Scientist: How does a minibinder grip a site where greasy side chains on a sheet lie beside polar backbone groups and charged loops? Burying the former is favorable, but polar groups stripped of water need new partners.

The target is 8-oxo-dGTP diphosphatase from Alphaproteobacteria: MSGKVLLVVAAAIFNEDGDILLAQRPEGKSMAGLWEFPGGKLEAGERPEEALCRELKEELQISVDPAAIRPITFASFGYPDFHLLMPLYEVRDWQGELAGLEGQEIAWVKPAELGRYEAPPADIPLFDELALRY

The starting binder is: QQYYVNLSPGSPYYAAFMKFFFLLVELQFDGENGELDDDEFEDTMEEAEDIYEEVMEDEDLSEALRENFAVMYRAAQYLYRQRRRRRQ

Modelled complex:
Amino acid sequence: MSGKVLLVVAAAIFNEDGDILLAQRPEGKSMAGLWEFPGGKLEAGERPEEALCRELKEELQISVDPAAIRPITFASFGYPDFHLLMPLYEVRDWQGELAGLEGQEIAWVKPAELGRYEAPPADIPLFDELALRY
Amino acid sequence: QQYYVNLSPGSPYYAAFMKFFFLLVELQFDGENGELDDDEFEDTMEEAEDIYEEVMEDEDLSEALRENFAVMYRAAQYLYRQRRRRRQ
Repeated sequence: MSGKVLLVVAAAIFNEDGDILLAQRPEGKSMAGLWEFPGGKLEAGERPEEALCRELKEELQISVDPAAIRPITFASFGYPDFHLLMPLYEVRDWQGELAGLEGQEIAWVKPAELGRYEAPPADIPLFDELALRY
Repeated sequence: QQYYVNLSPGSPYYAAFMKFFFLLVELQFDGENGELDDDEFEDTMEEAEDIYEEVMEDEDLSEALRENFAVMYRAAQYLYRQRRRRRQ
């Protein structure tokens, strides 16, 4: 049994209408075409909130105050070769014009409609949970 | 897989989950980058073990939460063994 873990952070970004931002994985990446919460892997020395802010700046061109990020849930999911551990945070305020900087498509999705989007296995239960909660 | 958990910040287990997650970050990244000396690495691993033992004694802990804490503890043990091999 591998003890490998993948330590990531992700955001449910809400606009003023209460829609949640999804980003589509671009061509050339694993799981290309699937829709996910934006986020990414932690790096050395980072707290989860700091990692999330860095990822959102890199991927979406937005600046988020780490102190304004609020936790929603913690996802834990087993893949064949590793185990994913992913705190999910609520983000409702940011500075900058949100845009997909890494070639990904973005979509604002009503929570009840999240299930219409194909997602990585780990994100599916989160889509279901947010559709029920919001 | 079927041990997915949904932990709100108000859950008595959320803080333990996040603390353990942070300890895993320290073990995986700070330890590998040399930012933790041997004593600090051992202290971090001991803290992870203490959290694990405490939560596993909780008779109210659900099977899903028990398995998820076990996964995190096994990950910490794996990282600990990897560090020892590099240092030999």

Colleague: All structures and binding effects here are computed predictions, not experimental measurements. Each trial mutates the best design so far, the parent, and is compared with it.

Scientist: What does S8→F/V71→Q do?

Colleague: It ranks worse. On the binder's strand, S8 grazes target I72, whereas F8 lies against target T73, E129, L130 and R133. In helix 3, Q71 keeps valine's contact with target H83 and adds a hydrogen bond. Helix 1 loses contacts, however, which may outweigh these gains.

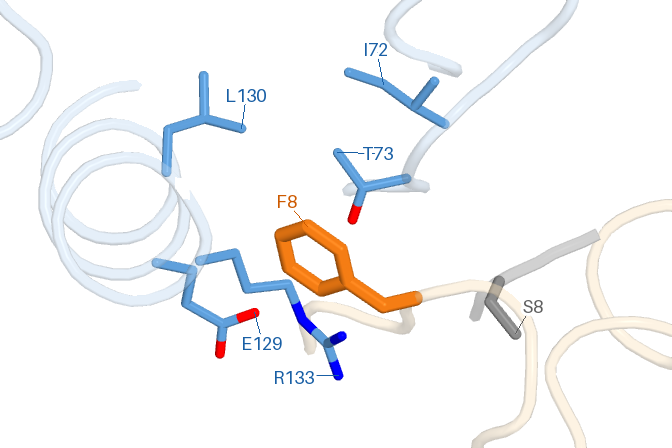
Binder S8→F, with the old side chain gray, the new one orange, and target residues including T73, E129 and R133 blue. Throughout, dashed lines are the polar contacts of just the one model drawn; some don't hold up in repeat predictions, and the text doesn't count them.

Scientist: And Q1→M/S8→H?

Colleague: Predicted binding is about unchanged. The binder's first residue loses a faint contact with target F77, and H8 only skims target I72 and R133. Neither position engages much before or after.

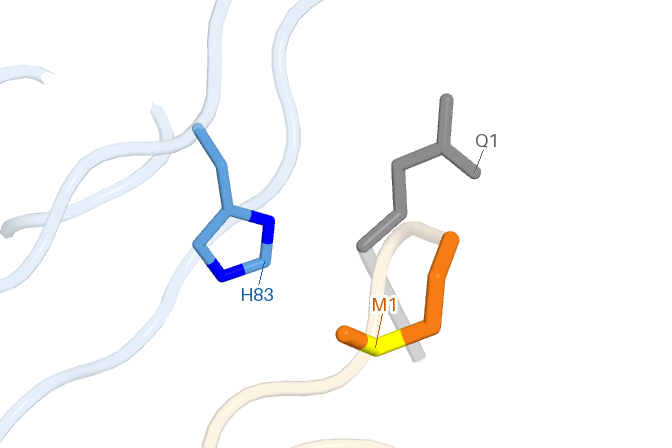
Binder Q1→M with target H83, the old binder overlaid on the new pose.

Scientist: What about F17→Y/Y78→Q?

Colleague: That is a poorer predicted binder. In helix 1, Y17 stays on target F74 and adds a hydrogen bond to target S76. In helix 3, Q78 gives up tyrosine's packing against target G3 and K4. Losing that ring or burying the new hydroxyl could be responsible.

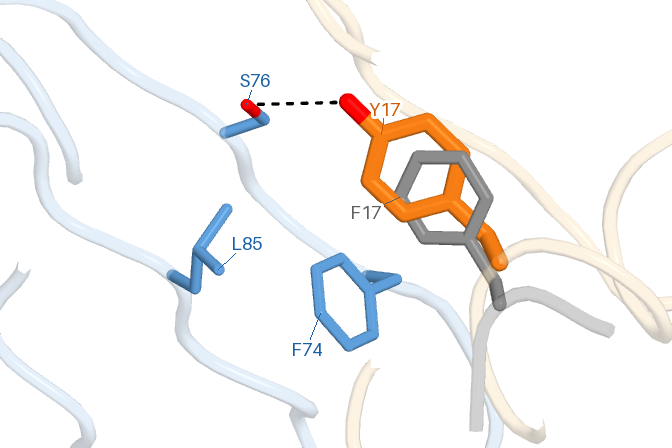
Binder F17→Y beside target F74, S76 and L85.

Scientist: How does F21→A/Q28→I fare?

Colleague: It ranks far worse, with no reliable placement on the target. Both positions are in helix 1, where Q28 is peripheral but F21 nestles among target L7, L42, P48, F74, L85 and P87. Alanine probably leaves this hydrophobic pocket unfilled.

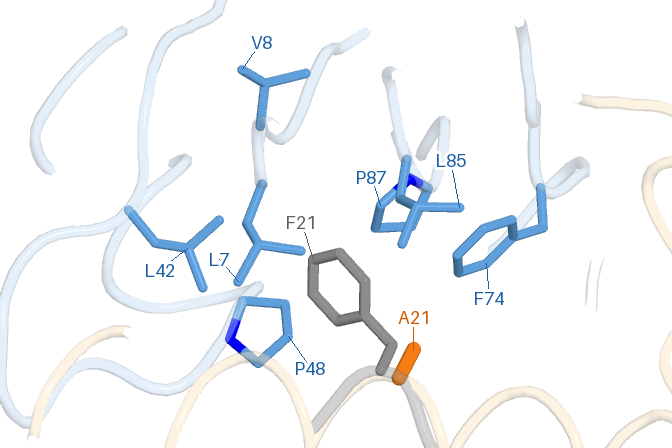
Binder F21→A overlaid on the parent's pose, among target L7, L42, F74 and L85.

Scientist: And L7→M/F21→Y?

Colleague: The ranking hardly moves. Binder M7 keeps the hydrogen bond to target T73, which uses the binder's backbone. Y21 retains the pocket contacts and bonds to the backbone of target V8, perhaps repaying the cost of burying its hydroxyl.

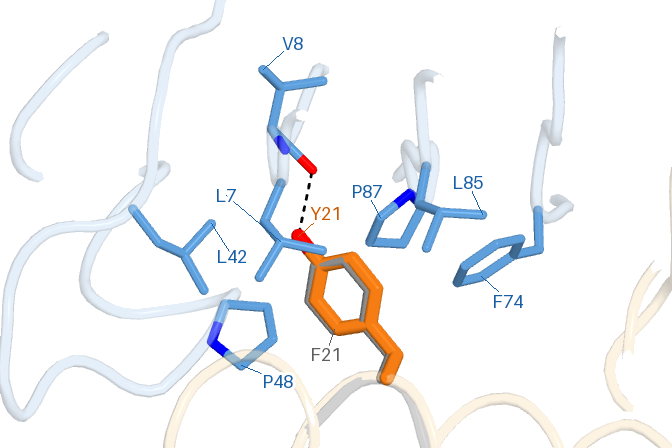
Binder F21→Y among target L7, V8, F74 and L85.

Scientist: What comes of F21→V/L24→V?

Colleague: It is predicted to impair binding greatly. Binder V21 reaches only target L7 and L85, and V24 loses leucine's contact with target L7. Valine seems too short here, and it also suits helices less well.

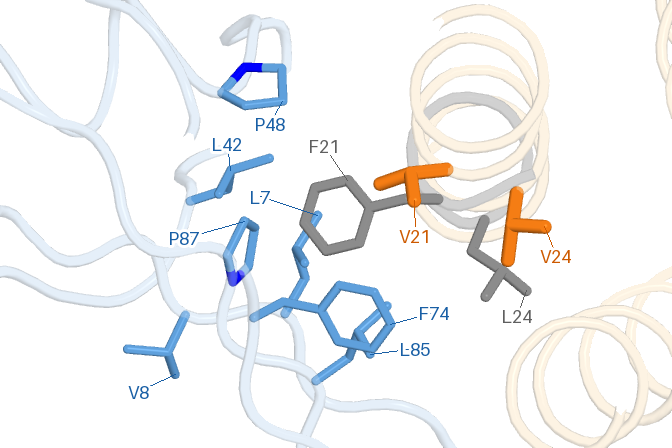
Binder F21→V/L24→V facing target L7, L42, F74 and L85.

Scientist: And Q1→D/Q28→Y?

Colleague: This ranks worse. Binder Y28 rests on target L7, which glutamine only brushes, while D1 has no lasting contact and binder Y78 leaves target K4. These small shifts don't clearly explain the decline.

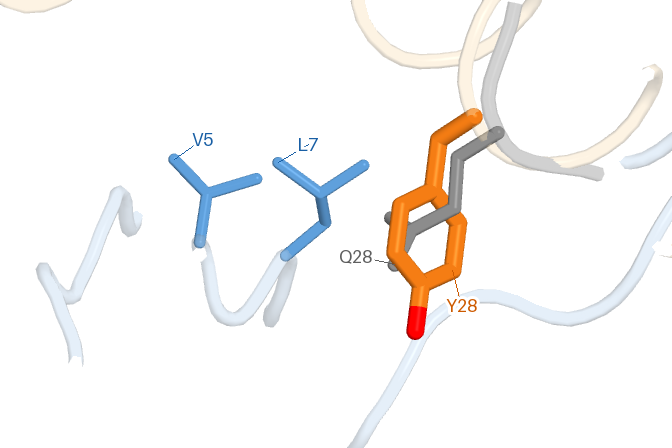
Binder Q28→Y beside target V5 and L7.

Scientist: What happens with Y4→F/F21→V?

Colleague: It is a far poorer predicted binder, without a trustworthy pose. The parent's strand residue Y4 lies on target A75, P125 and L126, and phenylalanine preserves its ring. Losing the ring at binder position 21 is the likelier cause.

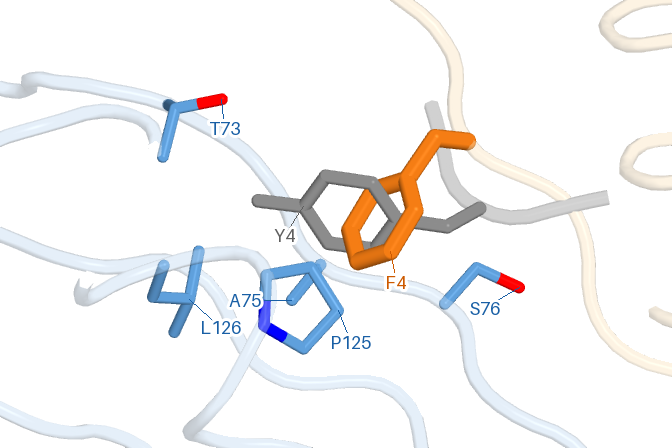
Binder Y4→F overlaid on the parent's pose, near target A75, P125 and L126.

Scientist: How about F22→Y/N68→D?

Colleague: It ranks level with the parent. In helix 1, Y22 trades target R47 for target P48 and a hydrogen bond to E49. In helix 3, D68 bonds to target S76, as the similarly shaped asparagine does.

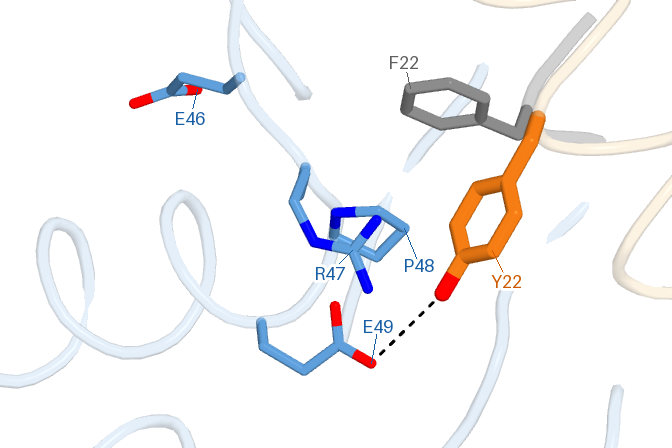
Binder F22→Y beside target R47, P48 and E49.

Scientist: And Y4→F/N68→D?

Colleague: Predicted binding stays much the same. Binder F4 keeps tyrosine's contacts and adds target F77, while D68 still bonds to target S76. The strand gains backbone bonds without net benefit. The hydroxyl of binder Y4 looks dispensable, further implicating F21→V in the earlier pairing.

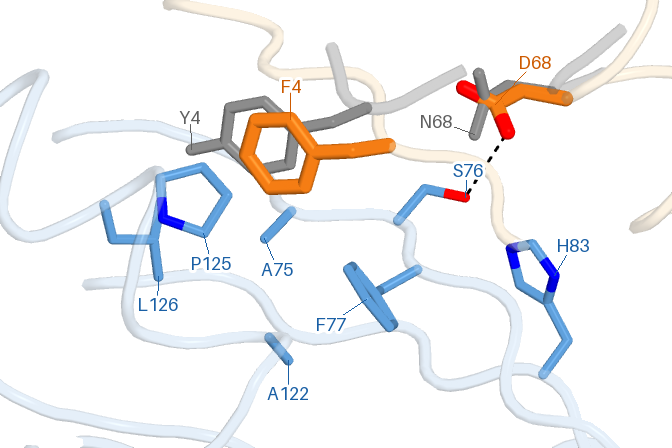
Binder Y4→F/N68→D with target S76, F77, P125 and L126.

Scientist: What does Y4→R/F21→Q give?

Colleague: A far poorer predicted binder, too uncertainly placed to read contacts. Polar side chains replace rings that faced nonpolar target surfaces, and glutamine is probably ill suited to the greasy pocket.

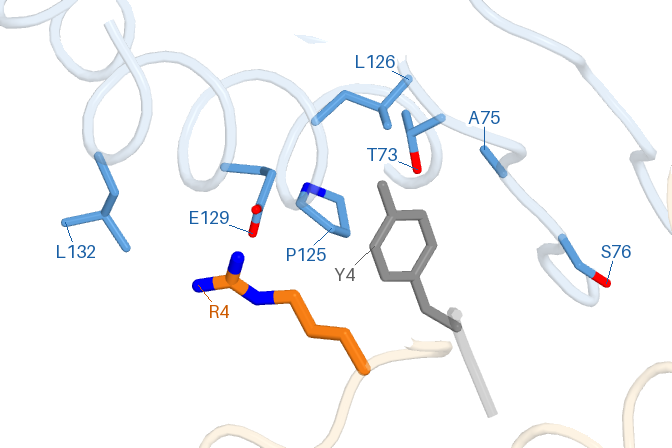
Binder Y4→R overlaid on the parent's pose, near target A75, P125, L126 and E129.

Scientist: And N6→V/P9→V?

Colleague: This is predicted to improve binding and becomes the parent. Binder N6 hydrogen-bonds to target T73, E129 and R133; V6 instead packs against target T73, P125, L126 and E129. In the following loop, V9 keeps proline's contact with target P71 and pairs its backbone with target I72. Binder Y3 and V5 also gain backbone bonds, to target G78 and S76. Valine favors strands and has the backbone NH that proline lacks, so better strand pairing is plausible, though neither mutation is isolated.

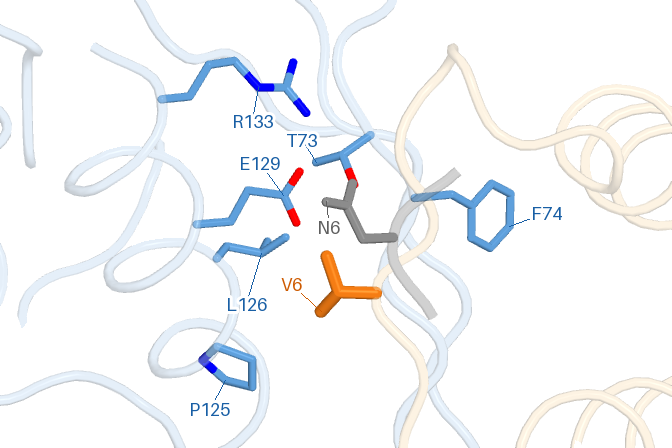
Binder N6→V among target T73, P125, L126 and E129.

Scientist: What about L7→I/V71→I?

Colleague: It ranks about the same. Binder I7 keeps the backbone bonds to target T73 and F74 and adds packing on F74. I71 meets target H83 as valine does. These conservative mutations are not carried forward.

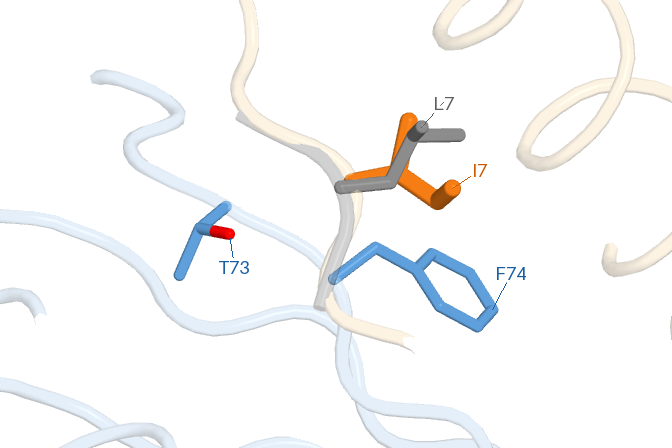
Binder L7→I beside target T73 and F74.

Scientist: And V5→T/E32→L?

Colleague: That pair is predicted to impair binding. Binder T5 preserves backbone pairing with target S76, and position 32 in helix 1 makes no stable contact either way. The effect may be indirect, since binder Y14, F17 and N68 lose contacts with target F74, S76 and H83, respectively.

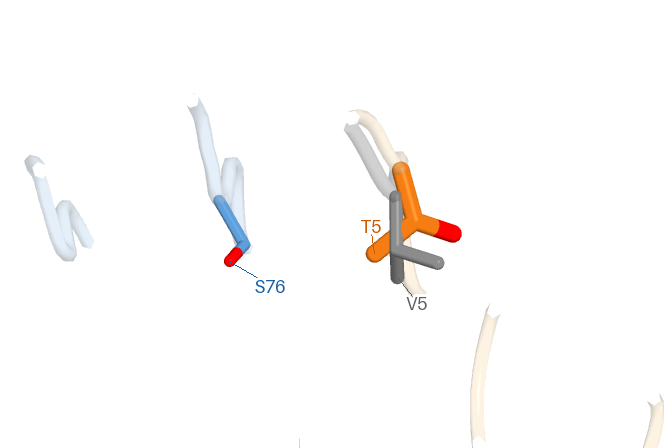
Binder V5→T beside target S76.

Scientist: How does Y4→S/F29→I do?

Colleague: It is a better predicted binder and the new parent. Binder S4 keeps target F77 but lets go of P125. In helix 1, I29 retains target L42, E43 and A44 and also reaches L7, while nearby binder D30 bonds to the backbone of target G45. Isoleucine may seat the helix more snugly against this loop, although serine could contribute too.

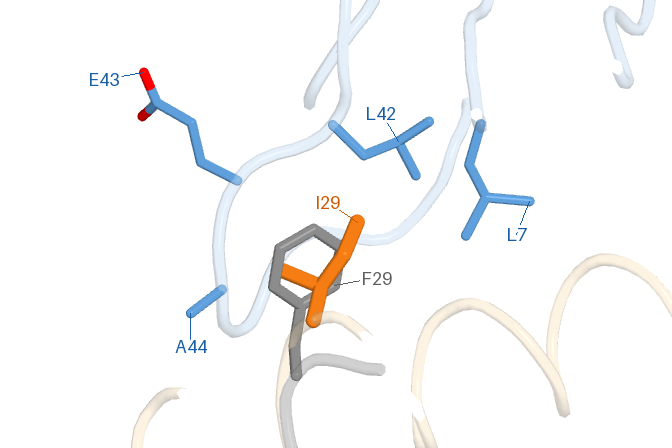
Binder F29→I against target L7, L42, E43 and A44.

Scientist: And L7→A/F17→R?

Colleague: It ranks far worse, and the pose changes. Binder A7 loses the backbone bonds to target T73 and F74; R17 keeps target F74 but loses S76. Alanine may weaken the strand, and arginine's charge may be costly beside a hydrophobic surface.

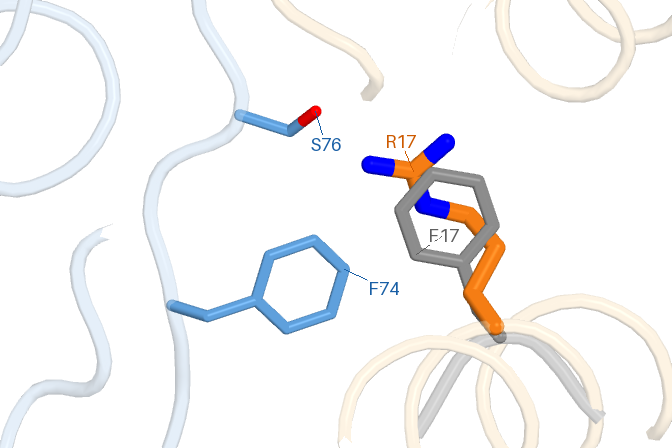
Binder F17→R with target F74 and S76, the old binder overlaid on the new pose.

Scientist: What of Y3→N/V71→I?

Colleague: It ranks better and becomes the parent. Binder N3, just before the strand, only skims the target, as tyrosine does, and I71 keeps valine's contact with target H83. The contacts don't explain the gain, and V71→I brought none when paired with L7→I.

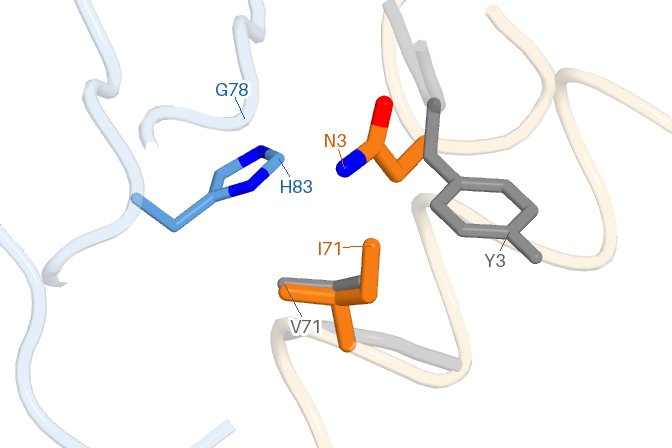
Binder Y3→N/V71→I near target G78 and H83.

Scientist: And D30→R/M72→W?

Colleague: The result is a poorer predicted binder. Binder R30 touches target A44 but forfeits aspartate's bond to the G45 backbone. In helix 3, W72 spreads beyond methionine's partner, target L85, onto F74 and S76, hydrogen-bonding to the latter. Binder Y14 and F17 lose target F74, suggesting that the bulky indole displaces them.

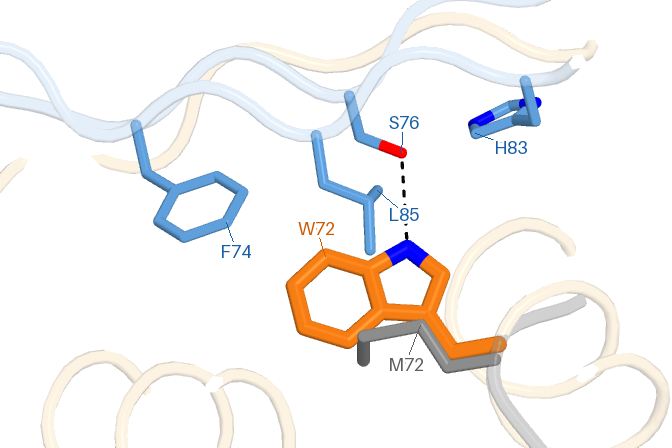
Binder M72→W among target F74, S76, H83 and L85.

Scientist: What does F21→Y/A75→P do?

Colleague: It is predicted to impair binding severely. Binder Y21 again fills the pocket and bonds to target V8, while P75 presses on target V5, which alanine only grazes. Since tyrosine was tolerated in an earlier parent, the likelier cause is proline disrupting helix 3.

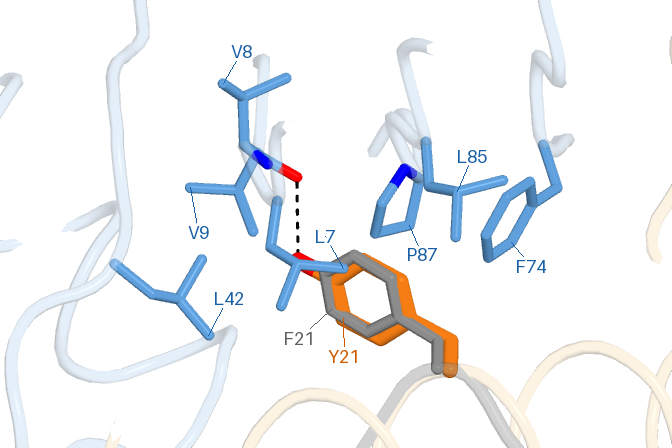
Binder F21→Y among target L7, V8, L42 and F74.

Scientist: Which design is best overall?

Colleague: The one carrying Y3→N/Y4→S/N6→V/P9→V/F29→I/V71→I. It ranks far better than the start and has a confidently predicted interface.

Its sequence is: QQNSVVLSVGSPYYAAFMKFFFLLVELQIDGENGELDDDEFEDTMEEAEDIYEEVMEDEDLSEALRENFAIMYRAAQYLYRQRRRRRQ

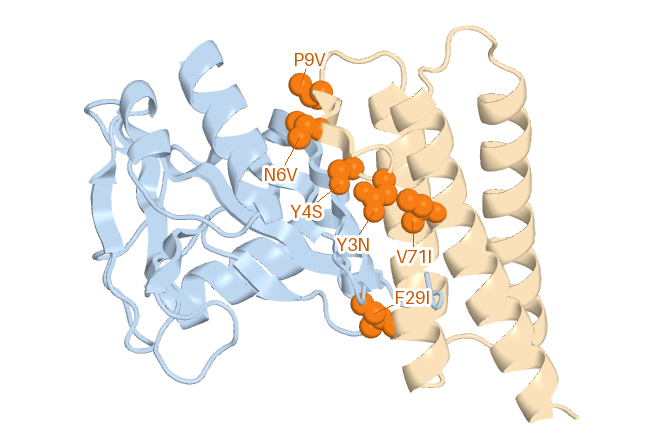
The final complex, with the target pale blue, the binder pale orange and side chains differing from the start as orange spheres.

Scientist: So what does this target want from a binder?

Colleague: The predictions favor an aromatic anchor at binder position 21, phenylalanine or possibly tyrosine, in the pocket around target L7, F74 and L85. Hydrophobic binder F17, M18, L24, V25 and M72 surround it. They also favor a strand paired along target I72 to S76, with valines at binder positions 6 and 9, while position 4 can be small. Binder I29 and D30 suit the target loop from L42 to G45, and an aliphatic residue at binder position 71 suits target H83.

Because the mutations come in pairs, individual preferences remain inferences. They argue against small or nonaromatic polar residues at binder position 21, charge at 17, extra bulk at 72 and proline within helix 3. An added contact seems to help little when it displaces existing ones.